# Design review: a nanobody against a YdhG-like domain-containing protein

The target is the YdhG-like domain-containing protein from Paenibacillaceae, and the binder is a nanobody. Residues are numbered sequentially along each chain as shown, not by an antibody scheme.

Target sequence: MAEHNFNQDVTEYIQKIEQEWQVEVCELIRKVIHQSVPDVKEQIKMTTPNYTKNGKVVCTFFAAKTWVTLTIFNAGNLEIPESLHNVSDYPDRMQLKIKKGQALDEYALAKFMELAAKSI

Starting binder sequence: QVQLVESGGGSVQAGGSLRLSCAASGYDFSFSTMGWFRQAPGKEREGVAALIILLGKTYYADSVKGRFTVSLDNAKNTVYLQMNSLKPEDTALYYCAAIQQFIYGVLEASSYEYWGQGTQVTVSA

Folding the sequences together gives this model.
Amino acid sequence: MAEHNFNQDVTEYIQKIEQEWQVEVCELIRKVIHQSVPDVKEQIKMTTPNYTKNGKVVCTFFAAKTWVTLTIFNAGNLEIPESLHNVSDYPDRMQLKIKKGQALDEYALAKFMELAAKSI
Amino acid sequence: QVQLVESGGGSVQAGGSLRLSCAASGYDFSFSTMGWFRQAPGKEREGVAALIILLGKTYYADSVKGRFTVSLDNAKNTVYLQMNSLKPEDTALYYCAAIQQFIYGVLEASSYEYWGQGTQVTVSA
């Protein structure tokens, strides 16, 4: 079980999510982030979980009404795995919208996040 | 190449216990979901238990809750199924299965990509 820099405000954010499937997805995303970027800083910023390394944003996520959004920055020169289903219109980032019942390629996500954070 | 190798099957009298093992190799164990399934003669294959490895979250079919426990050994990339208070109706060929994804339907066989060869469990009245 990863216990690195878990921030209590992010824990409370996740605990207050009404839909259990979103709690589960957010907990999974949180653990993938900490395993992929071990030195990441975790905080709430603009009401949502926010992750930084060396003062630069690595990623953010939030639970919307019917999905969970994850945005990964610093992605401009990275090959985006097809299994992640990027929905961003901006070339410098990758964005996922995870819906109820949707599988998530944990391995591809972890490798992509590791690569995106490597240059920071 | 992905390999799942079950062991620990055998014969036991009702009320007894067995522990099944599933040793995994050829993929990233941490980023996977693993399941235990069983198939008795003349019946459909059914989900018994499952584990989302990264979350440490376990799931059980109603028929085995309180009797079966899933656990893991990360150092050995191995998942266990401890089966207690065994009944004749638990007699089946038991399989482990895996997929390198977070999934829903963790007790549904169609959700899984990799399968072991199976190990027989026989429970005598």

Every structure and every binding outcome below is computed; none has been measured.

## 1. Q100->K with I103->R

Both substitutions sit in the binder's CDR3. In the template, Q100 lightly touches the target's D105, E106 and Y107, and I103 grazes the target's A103.

If the template is given Q100->K and I103->R, it will likely bind the target better. Both changes carry forward. K100 keeps only a light touch on E106, while R103 now packs against A103. Elsewhere, S32 gains a hydrogen bond to E106 and K57 a salt bridge with E27, while D28 and F31 lose their packing on the 106–107 stretch. Added positive charge near an acidic surface may help, but the pair was tested together, so neither change earns the credit.

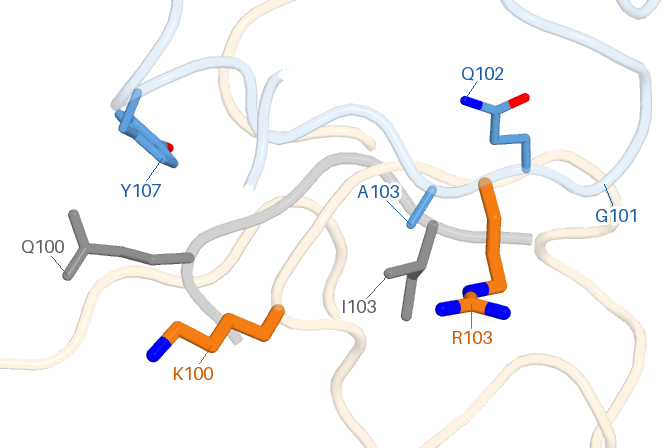
Q100->K and I103->R near the target's G101, Q102, A103 and Y107, with old side chains in gray, new ones in orange and target residues in blue. The close-ups each come from a single predicted structure, whose polar contacts are dashed; the text follows the consensus of the predictions, so the two can differ.

## 2. S30->Y

S30 is in CDR1, where its small side chain makes only slight contact with the target's Y107.

Predicted binding to the target is what is examined for the S30->Y variant, and the result is a large loss relative to the running best. The template stays as it was. The model does not settle on a binding arrangement, so no new contacts can be read. Tyrosine is far bulkier than serine, and crowding is a plausible cause.

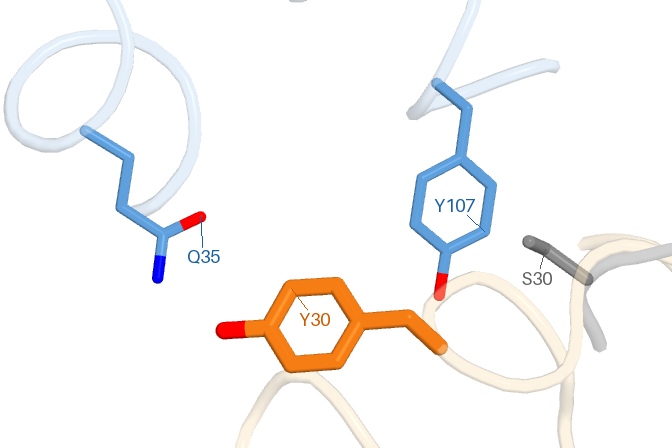
S30->Y laid onto the template's pose, near the target's Q35 and Y107.

## 3. S32->N with Y59->M

S32, in CDR1, hydrogen bonds to the target's E106. Y59, in CDR2, hydrogen bonds to E24 and packs against it.

Scored S32->N with Y59->M. Predicted verdict: a large loss. Neither change is kept. With no reliable placement of the variant on the target, the fate of both contacts is unknown. Methionine cannot replace the hydrogen bond that tyrosine's hydroxyl can offer, which may contribute, but the two changes cannot be separated.

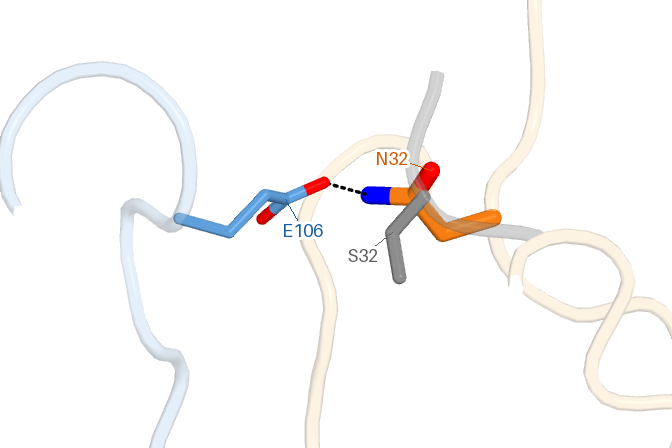
S32->N near the target's E106.

## 4. F31->M with Q101->R

F31, in CDR1, hydrogen bonds to the target's Y107 through its backbone. Q101, in CDR3, hydrogen bonds to D105 and packs on it.

If the template is given F31->M and Q101->R, it will likely bind the target much worse. The template is unchanged. The predicted pose is too uncertain to show what replaces the old contacts. Arginine's charge might have been expected to suit acidic D105, so simple charge matching does not explain the result, and the cause stays open.

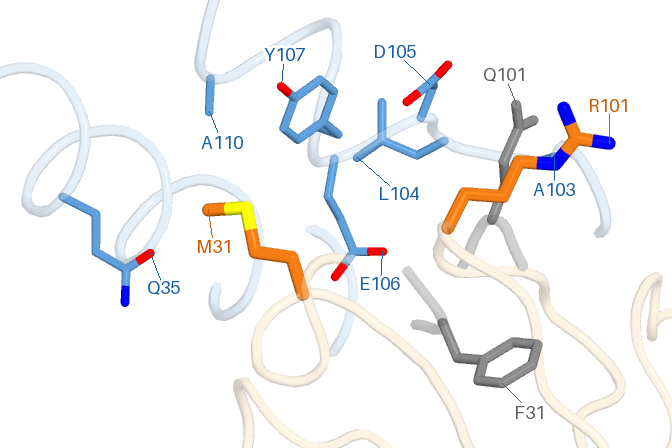
F31->M and Q101->R near the target's Q35, A103, L104, D105, E106, Y107 and A110.

## 5. F102->I

F102 is in CDR3. Its ring packs on the target's E24 and L28, and its backbone hydrogen bonds to the backbone of L104 and to E106.

Predicted binding to the target is what is examined for the F102->I variant, and the result is a large loss relative to the running best. F102 stays. No dependable complex is predicted. Isoleucine is still greasy but has no aromatic ring, which suggests that hydrophobicity alone is not enough here.

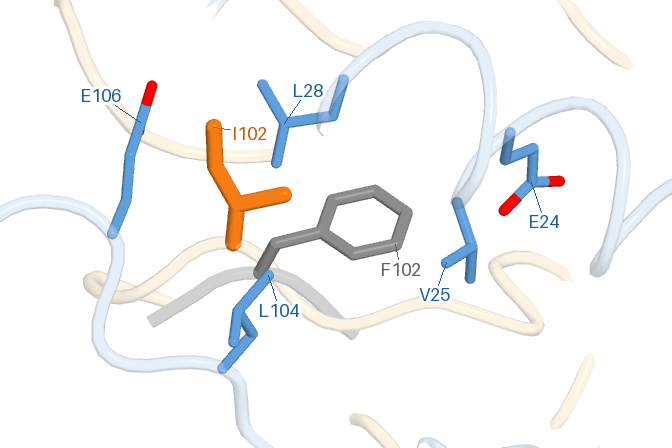
F102->I near the target's E24, V25, L28, L104 and E106.

## 6. Y59->N with Y104->R

Y59, in CDR2, hydrogen bonds to the target's E24 and packs on it. Y104, in CDR3, packs on E20, W21, E24 and K100.

Scored Y59->N with Y104->R. Predicted verdict: a large loss. Both tyrosines remain in the template. The variant's position on the target is unresolved, so its contacts are not interpretable. Two aromatic rings vanish at once, a reasonable suspect, though the test cannot say which matters more.

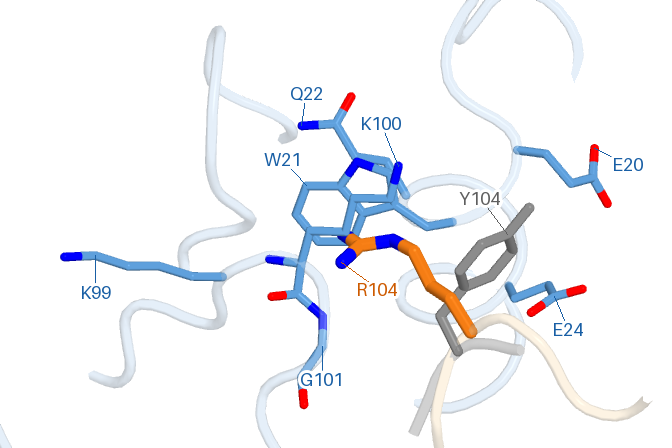
Y104->R laid onto the template's pose, near the target's E20, W21, Q22, E24, K99, K100 and G101.

## 7. F102->Y

This substitution returns to CDR3 position 102, where F102 packs on the target's E24 and L28 and uses its backbone to hydrogen bond with L104 and E106. Tyrosine keeps the ring and adds a hydroxyl.

If the template is given F102->Y, it will likely bind the target much better. Y102 carries forward. It now hydrogen bonds to E24 and packs on E24, V25, L28, L104 and E106. The backbone link to L104 holds, while the one to E106 is no longer seen. I52 also comes to pack on E24, and Y59 stops packing there. The likely benefit is a polar group added to an aromatic ring that already suits this patch.

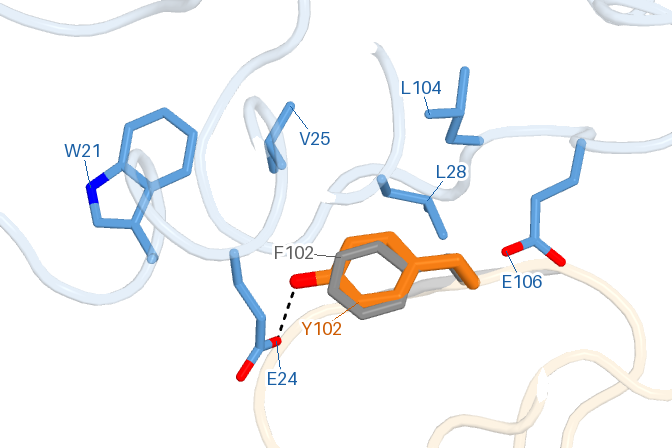
F102->Y near the target's W21, E24, V25, L28, L104 and E106.

## 8. Q101->L

Q101, in CDR3, hydrogen bonds to the target's D105 and packs on it. Leucine is similar in reach but has no polar group.

Predicted binding to the target is what is examined for the Q101->L variant, and the result is a large loss relative to the running best. Q101 is retained. L101 packs on A103, L104 and D105, but the hydrogen bond to D105 is gone, and so is S32's to E106. D28 and F31 regain packing on the 106–107 stretch. Losing two polar links together may outweigh the added packing.

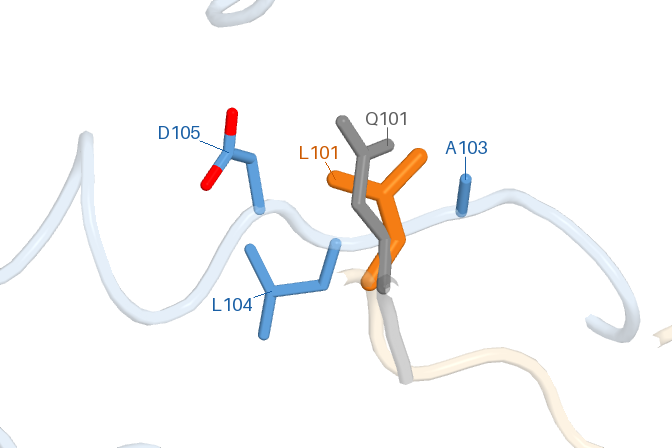
Q101->L near the target's A103, L104 and D105.

## 9. L54->H with Y104->F

L54, in CDR2, packs on the target's L28 and K31. Y104, in CDR3, packs on W21, E24 and K100.

Scored L54->H with Y104->F. Predicted verdict: a large loss. Neither change is adopted. The whole pose shifts: H54 hydrogen bonds to E106, and F104 packs on E24, V25, L28, I98, Q102 and L104, with backbone hydrogen bonds to G101 and Q102. Hydrogen bonds from S32 to E106 and from Y59 to E24 disappear. With so much moving, the contacts do not assign the loss to either substitution.

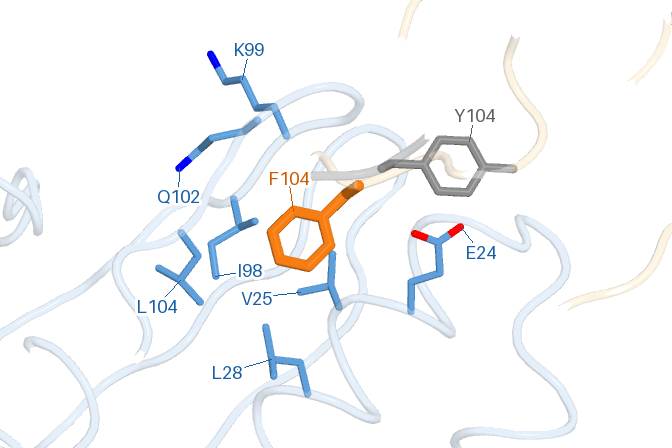
Y104->F near the target's E24, V25, L28, I98, K99, Q102 and L104.

## 10. I52->V

I52, in CDR2, packs on the target's E24. Valine is the same kind of side chain, one carbon smaller.

If the template is given I52->V, it will likely bind the target worse. I52 stays. V52 has no lasting contact with the target, and Y102 loses its packing on V25, while Y59 regains packing on E24. The smaller side chain probably falls short of E24.

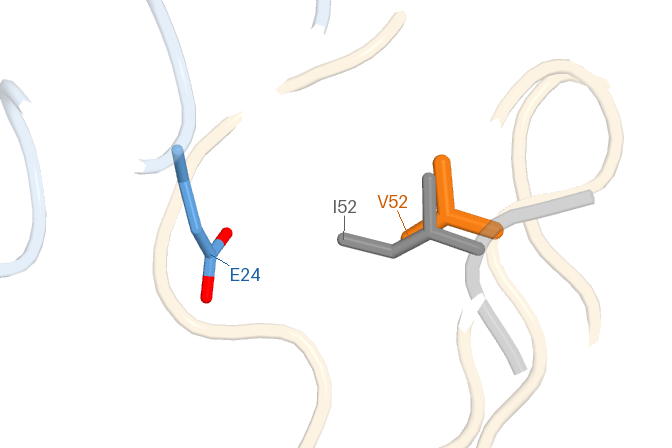
I52->V near the target's E24.

## 11. S32->Y

S32, in CDR1, hydrogen bonds to the target's E106.

Predicted binding to the target is what is examined for the S32->Y variant, and the result is a large loss relative to the running best. Serine stays at 32. Y32 makes no stable contact with the target. F31 gains packing on Q35, E106 and Y107, but Q101 stops packing on D105 and Y104 stops packing on E24. Tyrosine's extra bulk may disturb the neighboring loops.

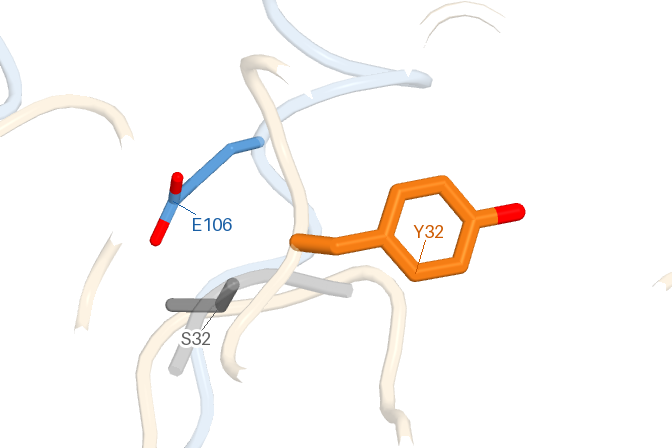
S32->Y near the target's E106.

## 12. R103->I

This substitution restores the starting residue at CDR3 position 103, now beside Y102. R103 packs on the target's A103.

Scored R103->I. Predicted verdict: neutral. The template keeps R103. I103 packs on G101 instead, and Y102 gains a backbone hydrogen bond to E106. One modest contact replaces another, so arginine's charge does not appear essential here.

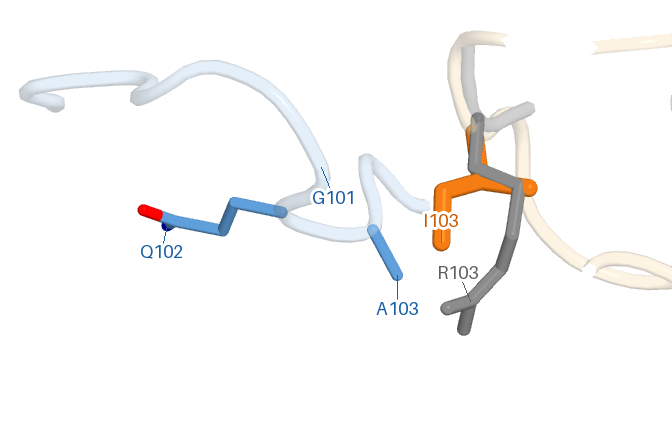
R103->I near the target's G101, Q102 and A103.

## 13. K57->R with V106->A

K57, in CDR2, forms salt bridges with the target's E20 and E27. V106, in CDR3, has no consistent contact with the target.

If the template is given K57->R and V106->A, it will likely bind the target better. Both changes carry forward. R57 keeps the salt bridge with E27 but not the one with E20, A106 still makes no contact, and Y102 gains a backbone hydrogen bond to E106. Arginine preserves the positive charge, but the contacts do not clearly explain the gain, and the two changes are not separated.

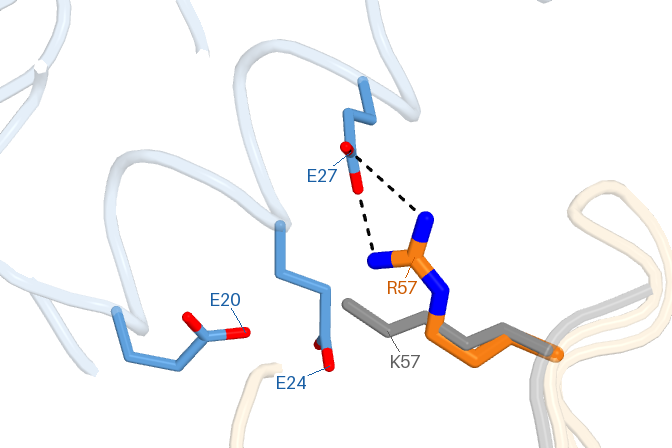
K57->R near the target's E20, E24 and E27.

## 14. D28->T with S32->A

Both positions are in CDR1. D28 has no firm contact with the target, while S32 hydrogen bonds to E106.

Predicted binding to the target is what is examined for the D28->T and S32->A variant, and the result is parity with the running best. The template is unchanged. T28 remains out of contact, and A32 only brushes E106. Alanine cannot make the side-chain hydrogen bond, so that link may be dispensable here, unless T28 compensates.

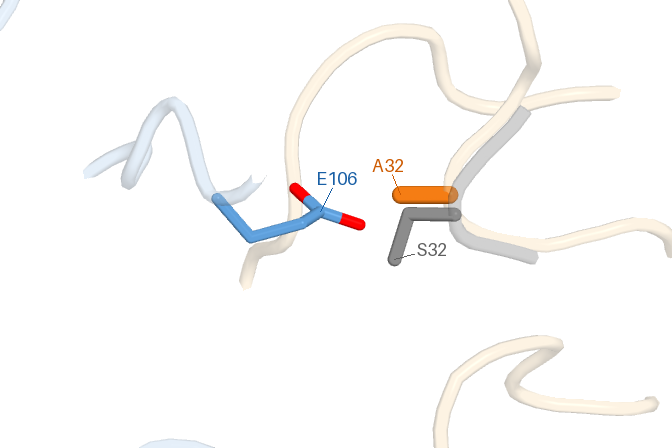
S32->A near the target's E106.

## 15. S32->A with Q101->L

S32 hydrogen bonds to the target's E106 from CDR1. Q101 hydrogen bonds to D105 from CDR3 and packs on it.

Scored S32->A with Q101->L. Predicted verdict: a large loss. Neither change is kept. A32 loses contact, L101 packs on A103 and D105, and Y102's backbone hydrogen bond to E106 disappears. Removing both polar side chains may leave the acidic D105–E106 pair poorly satisfied.

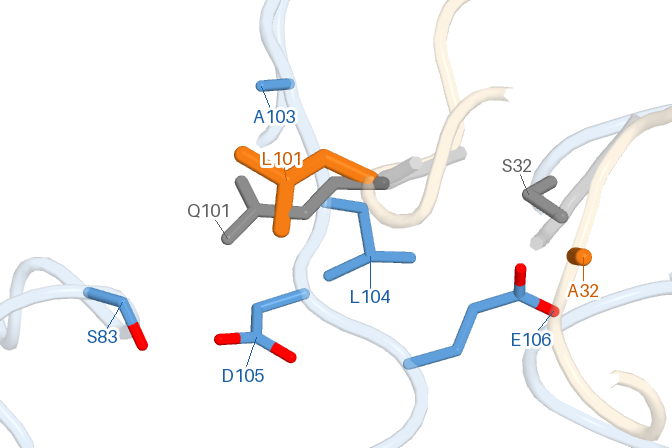
S32->A and Q101->L near the target's S83, A103, L104, D105 and E106.

## 16. S30->G with Q101->L

S30, in CDR1, has no settled contact with the target. Q101 again hydrogen bonds to D105 and packs on it.

If the template is given S30->G and Q101->L, it will likely bind the target no differently. The template stands. G30 makes no contact, L101 packs on A103 and D105, and Y102 again loses its backbone hydrogen bond to E106. Unlike in the previous variant, S32 is still present, and its polar link to E106 may help the binder tolerate leucine at 101.

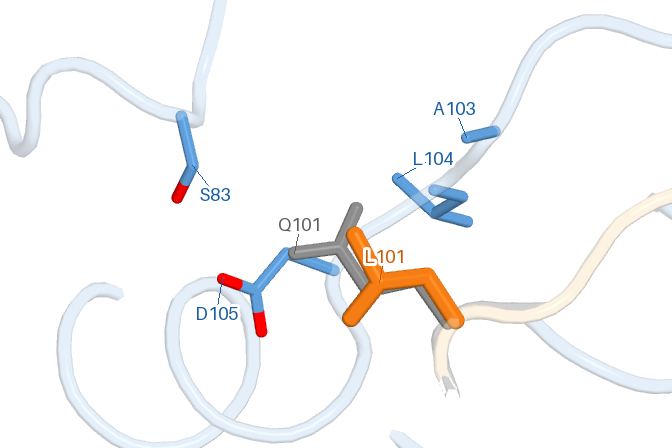
Q101->L near the target's S83, A103, L104 and D105.

## 17. M34->L

M34 is assigned to CDR1 but does not contact the target.

Predicted binding to the target is what is examined for the M34->L variant, and the result is parity with the running best. M34 stays. L34 makes no contact either. Swapping one hydrophobic side chain for another of similar size, away from the target, plausibly changes little.

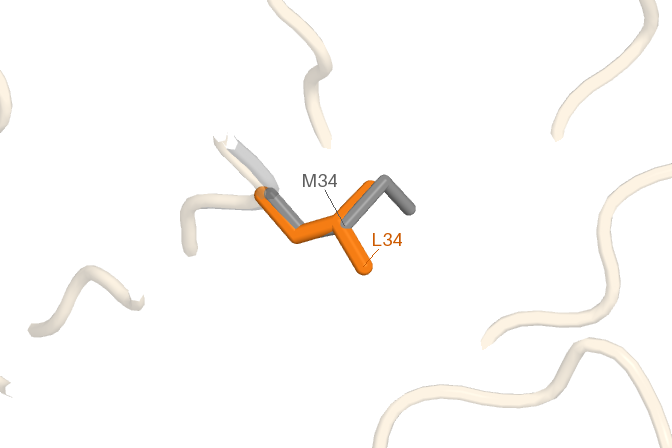
M34->L, with no target residue close enough to be drawn.

## 18. I52->V with S111->N

I52, in CDR2, packs on the target's E24. S111, in CDR3, makes no contact.

Scored I52->V with S111->N. Predicted verdict: neutral. The template is unchanged. V52 just reaches L28 and N111 touches nothing, but L55 gains packing on E24 and R103's side chain hydrogen bonds to the backbone of G101. These new contacts may offset the lost isoleucine packing.

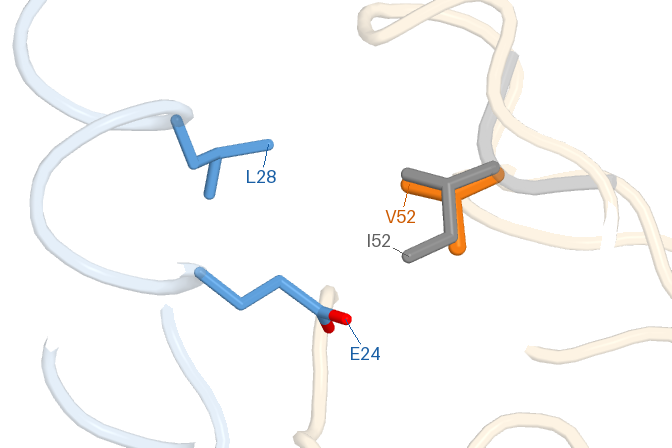
I52->V near the target's E24 and L28.

## The overall best

The best design is the variant from trial 13. It carries K100, R103, Y102, R57 and A106, and its predicted binding is far better than the starting design's.

Final binder sequence: QVQLVESGGGSVQAGGSLRLSCAASGYDFSFSTMGWFRQAPGKEREGVAALIILLGRTYYADSVKGRFTVSLDNAKNTVYLQMNSLKPEDTALYYCAAIKQYRYGALEASSYEYWGQGTQVTVSA

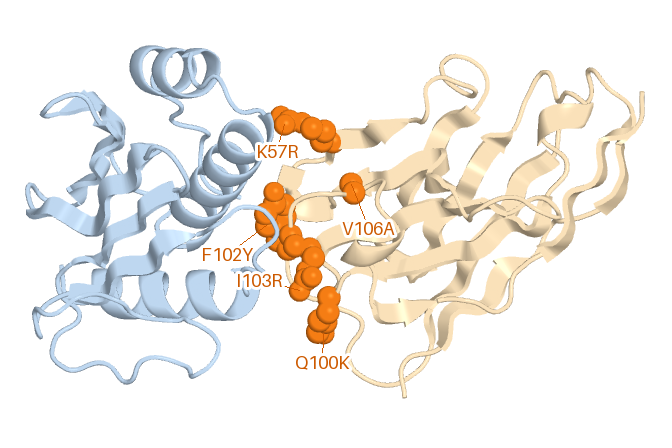
The whole final complex, with the target in pale blue, the binder in pale orange and the side chains that differ from the start as orange spheres.

## What this target wants from a binder

The predictions favor a binder that meets an acidic, partly greasy helix (E20, E24, E27, with V25 and L28) and the neighboring L104–E106 loop.

Position 102 is the clearest lesson: it wants an aromatic ring with a hydroxyl. Tyrosine is predicted to do far better than phenylalanine, and isoleucine far worse.

In CDR2, a positive charge at 57 suits the glutamates, though arginine's advantage over lysine is unproven because V106->A came with it. Isoleucine at 52 is the safer choice, since valine is predicted to be worse alone and neutral when paired with S111->N. L54 and L55 supply greasy contact with L28; L54->H failed only in a pair, and L55 was never varied. Y59 and Y104 also look worth keeping, but every change to them was tested in company.

Around D105 and E106, keep polar side chains at 101 and 32. Leucine at 101 is tolerated in one pairing but is predicted to lose heavily alone and alongside S32->A. Alanine at 32 is tolerated only with Q101 in place. Avoid tyrosine at 30 or 32, where small residues fare better. Position 103 is forgiving: arginine and isoleucine are predicted to perform alike beside Y102.